# Side-chain changes in a minibinder against a TfoX N-terminal domain

A surface of small nonpolar side chains and exposed backbone, bordered by charges, poses a mixed chemical problem. A binder has to cover the nonpolar part while leaving each polar group with either a partner or access to water. The site examined here, on the TfoX N-terminal domain-containing protein from Catenulispora, combined a helix bearing alanine, valine, glutamate and arginine with neighboring glycine-rich loops.

Target sequence: MSATQERFAELVARYLGVEGVTCPGTEPGARGFGRGGLKVNGKLFAMVSQDRLVLKLPSERVDQLSADGAGDRFDPRKNGVEMREWLVVDPDSDVDWERLAEEARVFVGAGGK

Starting design, a helical minibinder of 76 residues: DLERIIREFEKFLERKLKREDPQYYREVKRLFRMILQSGDPSKRVFRQVVDNLFRRFKNDPEFQRLYRRYLRVRNQ

All structures and binding outcomes described here were predicted by computation, and none was measured. In each round, a script made one or more changes to the current lead, meaning the best design up to that point.

## The faces of binder helices 2 and 3

Round 1 introduced E27K+R30L into helix 2 of the starting design. Binder Glu27 had only grazed target Leu16, Val21, Thr22 and Cys23, and binder Arg30 had lightly brushed target Pro24 and Gly25. The pair was predicted to destabilize the complex severely and was dropped. The variant could not be placed reliably on the target, so its contacts offered no explanation. Either the charge reversal or the replacement of arginine by leucine could have been responsible.

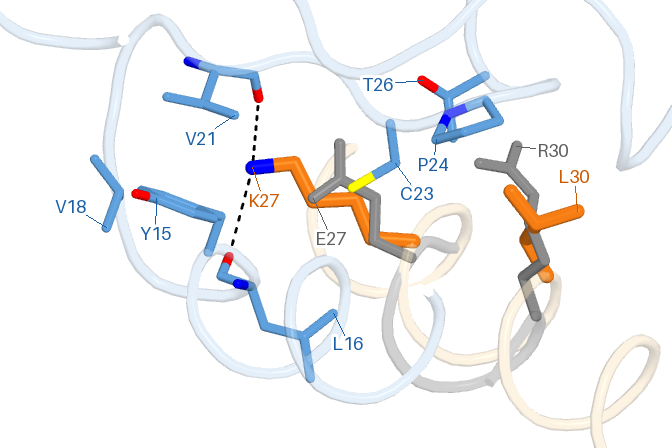
E27K+R30L is shown with target Tyr15, Leu16, Val21, Cys23, Pro24 and Thr26, with old side chains in gray, new ones in orange and target residues in blue. Only one of the repeated predictions is pictured each time, with dashes for its possible hydrogen bonds; the text counts only contacts that most of the models share.

Round 2 made R44E+N52E in helix 3. Binder Arg44 had rested against target Glu10, while binder Asn52 had touched target Leu16 and hydrogen-bonded to its backbone. These changes greatly decreased the binder's predicted affinity, and the starting design was retained. No credible bound arrangement emerged. A glutamate at position 44 would probably repel target Glu10, and one at position 52 could not donate a hydrogen bond as asparagine can, but the two effects were not separated.

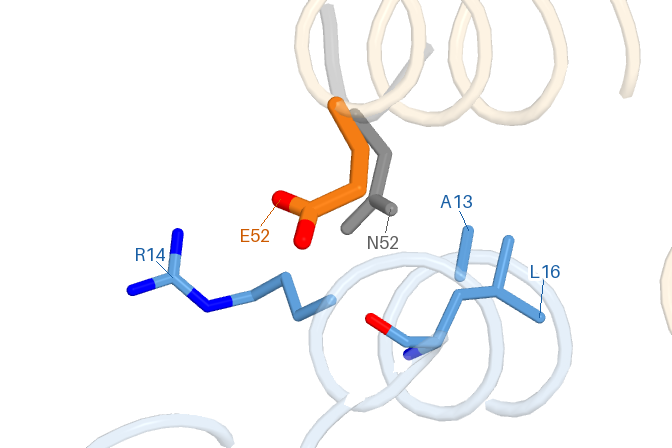
N52E is overlaid on the earlier design's pose beside target Ala13, Arg14 and Leu16.

Round 3 tested L31E alone, in the middle of helix 2, where binder Leu31 had nestled against target Val12, Ala13 and Leu16. Modelled binding showed a large loss relative to the current lead, and the change was discarded. The binder no longer had a well-defined position on the target. The likely cause was the cost of stripping water from a carboxylate and pressing it against nonpolar side chains that could not compensate its charge.

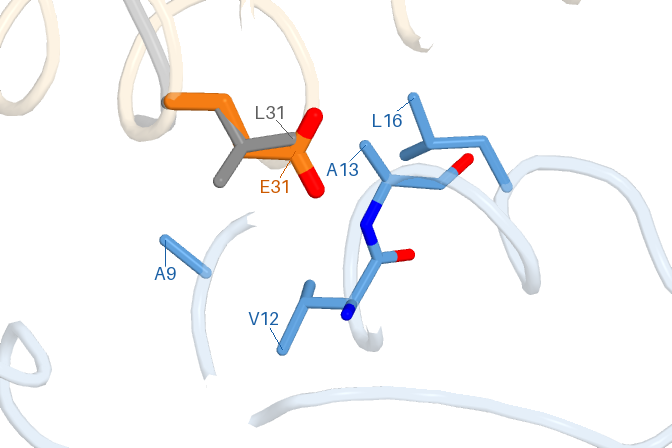
L31E is superimposed on the earlier design's pose among target Ala9, Val12, Ala13 and Leu16.

Round 4 combined M34L+N52E. Binder Met34, on helix 2, had contacted target Met1 and Ala9, and binder Asn52 had bonded to the backbone of target Leu16. The computed verdict was strongly detrimental, so neither change was kept. No dependable complex was obtained. Both variants containing N52E had now fared badly, which cast suspicion on a carboxylate beside the target backbone, although a cost from the branched leucine could not be excluded.

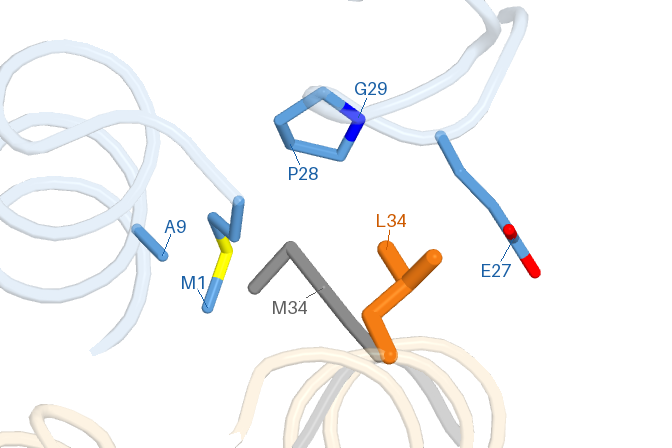
M34L is laid onto the earlier design's pose near target Met1, Ala9, Glu27, Pro28 and Gly29.

Round 5 made K29R in helix 2, where binder Lys29 had no persistent contact with the target. The predicted binding outlook was neutral, and the current lead stayed in place. Arg29 likewise found no lasting partner, and binder Met34 lost its contact with target Ala9 at no evident cost. Exchanging one positive side chain for another outside the interface presumably altered little.

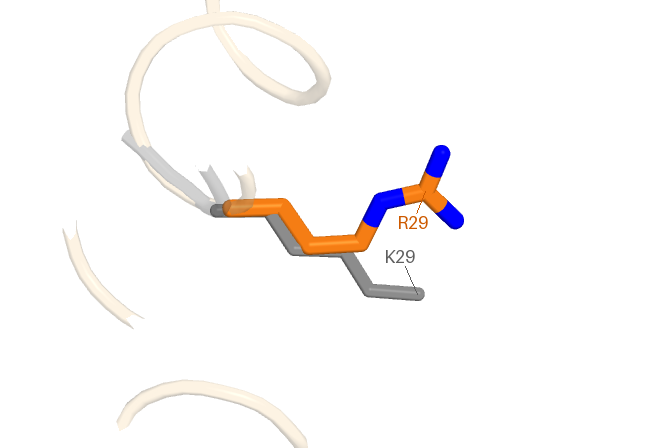
K29R is shown on the binder, with no target residue near enough to be drawn.

Round 6 shortened the neighboring side chain with V28A. Binder Val28 had leaned on target Leu16. According to the model, the change probably enhanced recognition of the target, and the variant became the current lead. Ala28 scarcely reached target Leu16, so added contact did not explain the gain. Alanine favors a helix more than the beta-branched valine does, and its smaller size may also have let helix 2 settle more comfortably.

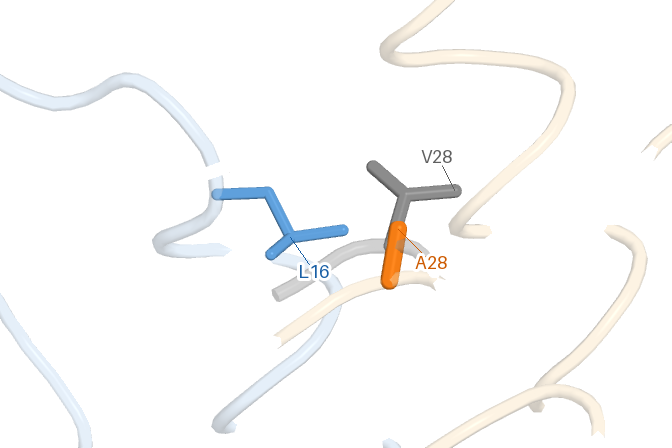
V28A is shown next to target Leu16.

## The target loop and the edges of the site

Round 7 applied R30K+N52L to the lead carrying Ala28. In that design, binder Arg30 had lain against target Thr26, and binder Asn52 had hydrogen-bonded to the backbone of target Ala13. The predicted outcome was a less stable complex, and the pair was rejected.

Binder Lys30 touched target Cys23 and bonded to its backbone, while Leu52 made only nonpolar contact with target Leu16. Among other rearrangements, binder Ala28 and Met34 picked up target Leu16 and Val12, respectively, and binder Leu31 lost both. The missing hydrogen bond at position 52 and the poorer seating of Leu31 may have outweighed the new contacts.

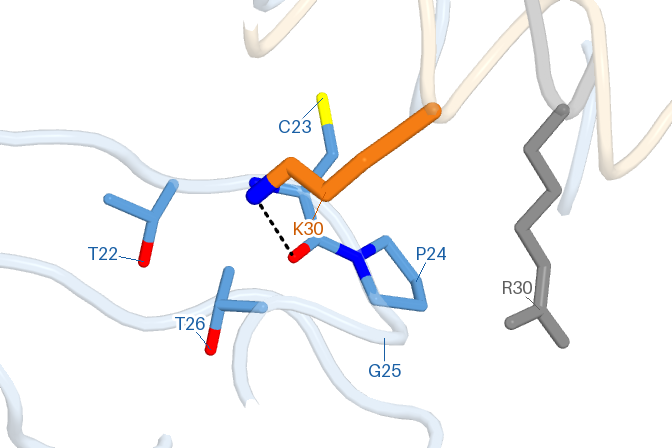
R30K is shown beside the target loop from Thr22 to Thr26.

Round 8 tried R30S alone, removing the long binder side chain that had reached target Thr26. The change did not appreciably alter the binder's expected affinity and was not adopted. Ser30 formed a hydrogen bond to the backbone of target Gly25. One modest loop contact had apparently replaced another, which suggested that neither the length nor the charge of arginine was required there.

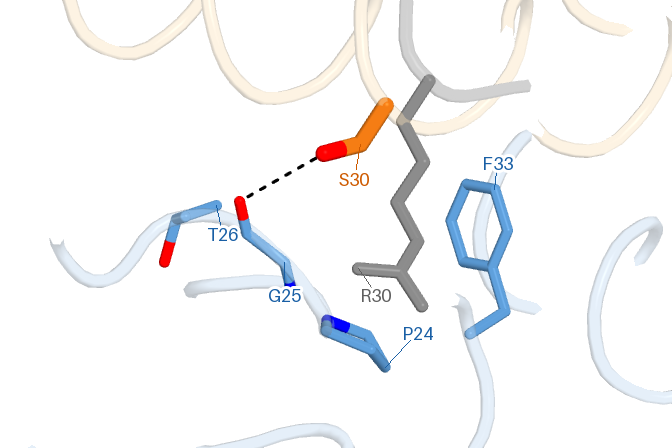
R30S is shown with target Pro24, Gly25, Thr26 and Phe33.

Round 9 introduced S38Q+F57L. Neither binder Ser38, in the loop after helix 2, nor binder Phe57, in helix 3, had engaged the target consistently. Predicted binding showed a gain over the current lead, and both changes were carried forward. Gln38 lay against target Met1, whereas Leu57 remained outside the interface. The longer reach of glutamine offered a plausible explanation, but an effect of Leu57 on the binder's own packing was also possible.

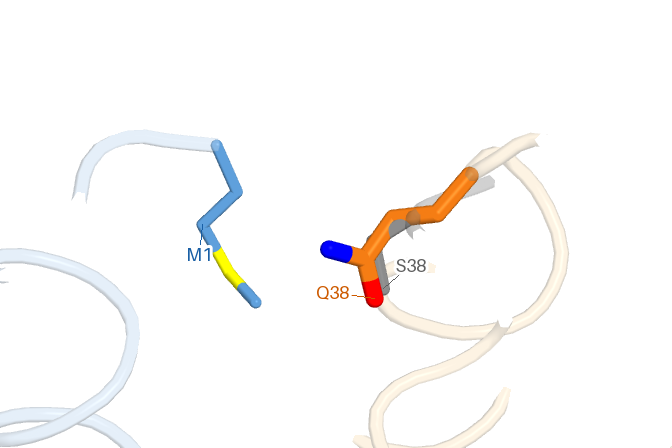
S38Q is shown alongside target Met1.

Round 10 made R44Y in helix 3 of this new lead. Binder Arg44 had packed against target Glu10 and formed a salt bridge with it, despite lying near the positive target Arg7. The variant was computed to be highly detrimental to binding and was set aside.

Tyr44 made only glancing contact with target Glu10. Farther away, binder Glu27 lost target Thr26, and the hydrogen bond from binder Arg30 moved along the target backbone from Gly25 to Cys23. Because the change was made alone, it suggested that the salt bridge was worth considerably more than any relief from repulsion by target Arg7.

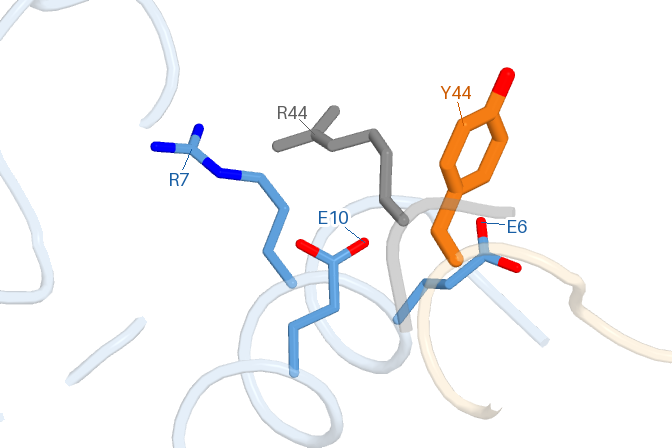
R44Y is shown with target Glu6, Arg7 and Glu10.

Round 11 combined R30V+Q48A. Binder Arg30 had touched target Gly25 and bonded to its backbone, and binder Gln48, on helix 3, had lain across target Ala13 and Arg14. The modelled outlook for binding was strongly positive, and this variant became the current lead.

Binder Val30 fitted against target Gly25, Thr26 and Phe33, and Ala48 met target Glu10. Binder Met34 exchanged target Met1 for Gly32, binder Val45 gained target Glu6, and binder Arg55 bonded to the backbone of target Arg14, although binder Val49 lost target Leu16. Two compact nonpolar residues in place of long, flexible ones may have allowed a closer fit along both helices. Neither change could be credited alone.

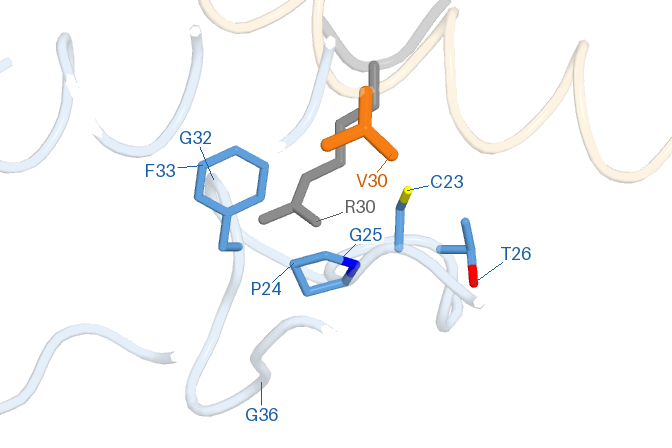
R30V is shown with target Cys23, Pro24, Gly25, Thr26, Gly32 and Phe33.

## The nonpolar center

Round 12 made E27L+L31A in helix 2. Binder Glu27 had contacted target Thr22, Cys23 and Thr26, with a hydrogen bond to the Cys23 backbone. Binder Leu31 had sat among target Ala9, Val12, Ala13, Leu16 and Phe33. The model indicated that the pair probably impaired recognition severely, and it was not kept.

Binder Leu27 retained only target Thr26, and Ala31 only target Phe33. The binder shifted, making some new contacts through Ser42, Val45 and Val49, but its Val30 lost target Gly25 and Phe33 and its Gln38 lost target Met1. Alanine probably left the nonpolar patch underfilled, while the leucine side chain could not replace the hydrogen bond to the loop.

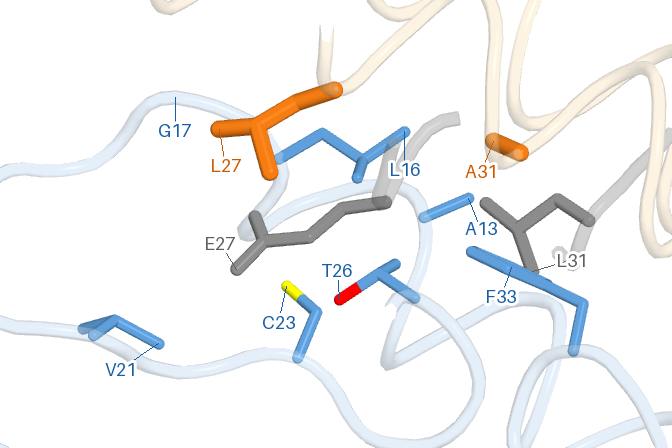
E27L+L31A is shown with target Ala13, Leu16, Val21, Cys23, Thr26 and Phe33.

Round 13 tested L31F+R44K, altering both the binder leucine in that patch and the binder arginine that had touched target Glu6 and paired with target Glu10. The predicted outcome was a greatly destabilized complex, so the current lead stood. No trustworthy binding geometry was found. Although both changes preserved chemical class, the rigid phenyl ring may have been too bulky, and lysine may not have reproduced the reach and hydrogen bonding of arginine.

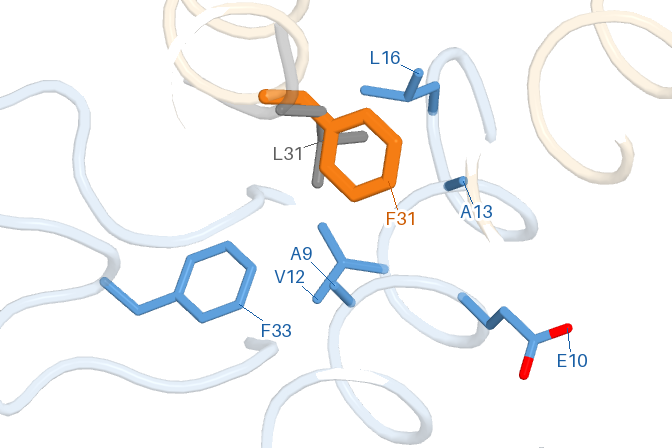
L31F is overlaid on the earlier design's pose with target Ala9, Glu10, Val12, Ala13, Leu16 and Phe33.

Round 14 introduced L31W+N52W. Binder Leu31 had occupied the nonpolar patch, and binder Asn52 had hydrogen-bonded to the adjoining backbone of target Ala13 and Leu16. Together, the changes sharply lowered the binder's computed affinity and were discarded. Its placement was too uncertain for contacts to be assigned. Two large indole rings directed at the same short stretch of target probably crowded the interface, although either might have sufficed.

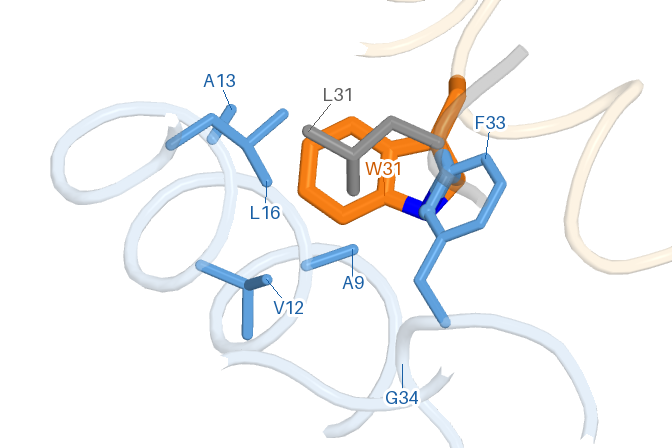
L31W is shown with target Ala9, Val12, Ala13, Leu16, Phe33 and Gly34.

Round 15 made V49E in helix 3, where binder Val49 had only skimmed target Ala13. Predicted binding fell far below that of the current lead, and valine was retained. The variant had no convincing docked position. Losing so slight a contact hardly explained the result. More likely, the longer, charged glutamate was poorly accommodated near the nonpolar center or disturbed packing between the binder's helices.

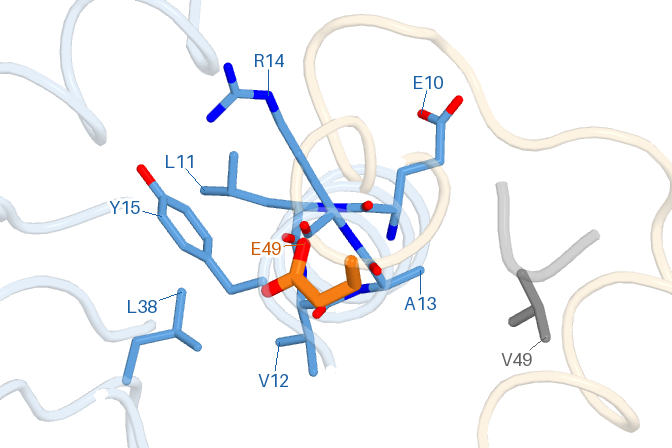
V49E is superimposed on the earlier design's pose near target Glu10 through Tyr15 and target Leu38.

## The binder's outer surface and loop-facing edge

Round 16 combined K29R+N75A, in helices 2 and 4. Neither binder Lys29 nor Asn75 had maintained contact with the target. The pair was computed to be inconsequential for binding and was not carried forward. Both new side chains also stayed clear of the target, consistent with the neutral prediction for K29R alone.

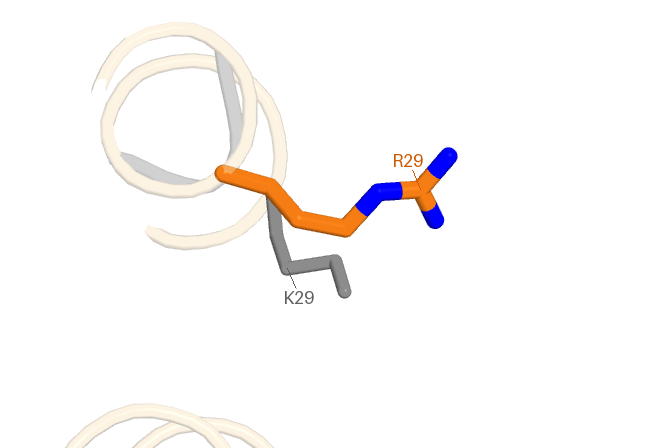
K29R is shown without target residues, as none lay close enough to be drawn.

Round 17 made V30S+D40R. Binder Val30 had rested against target Gly25, Thr26 and Phe33, while Asp40, in a binder loop, had no regular target partner. The predicted binding outlook was negative, and the current lead was kept.

Binder Ser30 only brushed target Pro24 and Gly25, and Arg40 formed no lasting contact. Binder Ser42 gained packing against target Glu6, but binder Met34 lost target Gly32 and binder Arg55 lost its bond to target Arg14. This was consistent with a useful nonpolar fit for Val30, although the charge reversal at position 40 may have contributed.

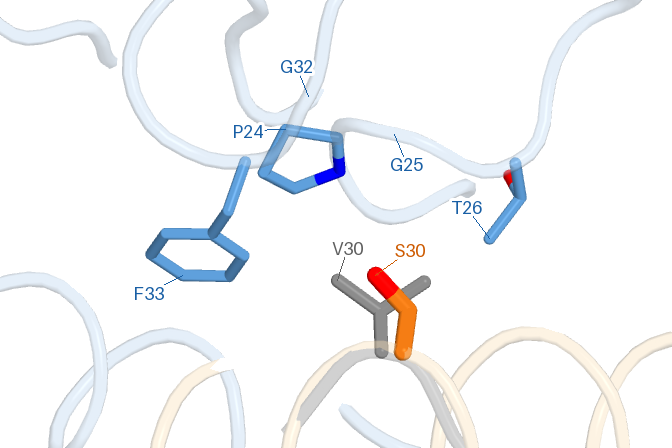
V30S is shown with target Pro24, Gly25, Thr26, Gly32 and Phe33.

## The interface as a whole

The best design overall came from round 11 and carried V28A+R30V+S38Q+Q48A+F57L. It was predicted to bind far better than the starting design, and its interface was modelled with confidence.

Final sequence: DLERIIREFEKFLERKLKREDPQYYREAKVLFRMILQQGDPSKRVFRAVVDNLFRRLKNDPEFQRLYRRYLRVRNQ

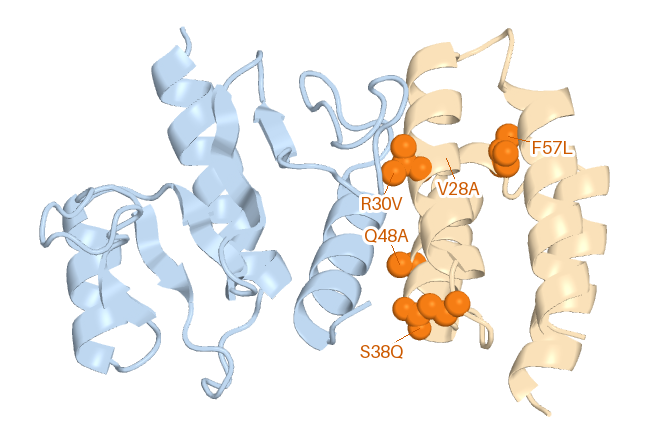
The whole final complex is shown with the target in pale blue, the binder in pale orange and the side chains that differ from the start as orange spheres.

The predictions favored a nonpolar center of closely matched size. Binder Leu31 covered target Ala9, Val12, Ala13, Leu16 and Phe33, flanked by binder Tyr24, Met34 and Val45. Compact residues were preferred around it: Ala28 on its own evidence, and Val30 and Ala48 as a pair. Binder Gln38, adopted together with Leu57, extended the interface to target Met1.

At the rim, the predictions favored polar side chains with specific partners, most clearly binder Arg44 opposite target Glu10. Binder Gln23, Glu27, Asn52 and Arg55 hydrogen-bonded to the target backbone, and binder Ser42 to target Glu6. Every variant that replaced binder Glu27 or Asn52 fared worse, though always with a second change present.

The clearest things to avoid were glutamate at binder position 31 or 49 and the loss of the salt bridge at position 44. Paired changes also argued, less directly, against alanine or an aromatic ring at position 31. Overall, the predictions favored a binder that covered this site with small and medium nonpolar side chains, offered hydrogen bonds to its exposed backbone and placed an arginine against target Glu10.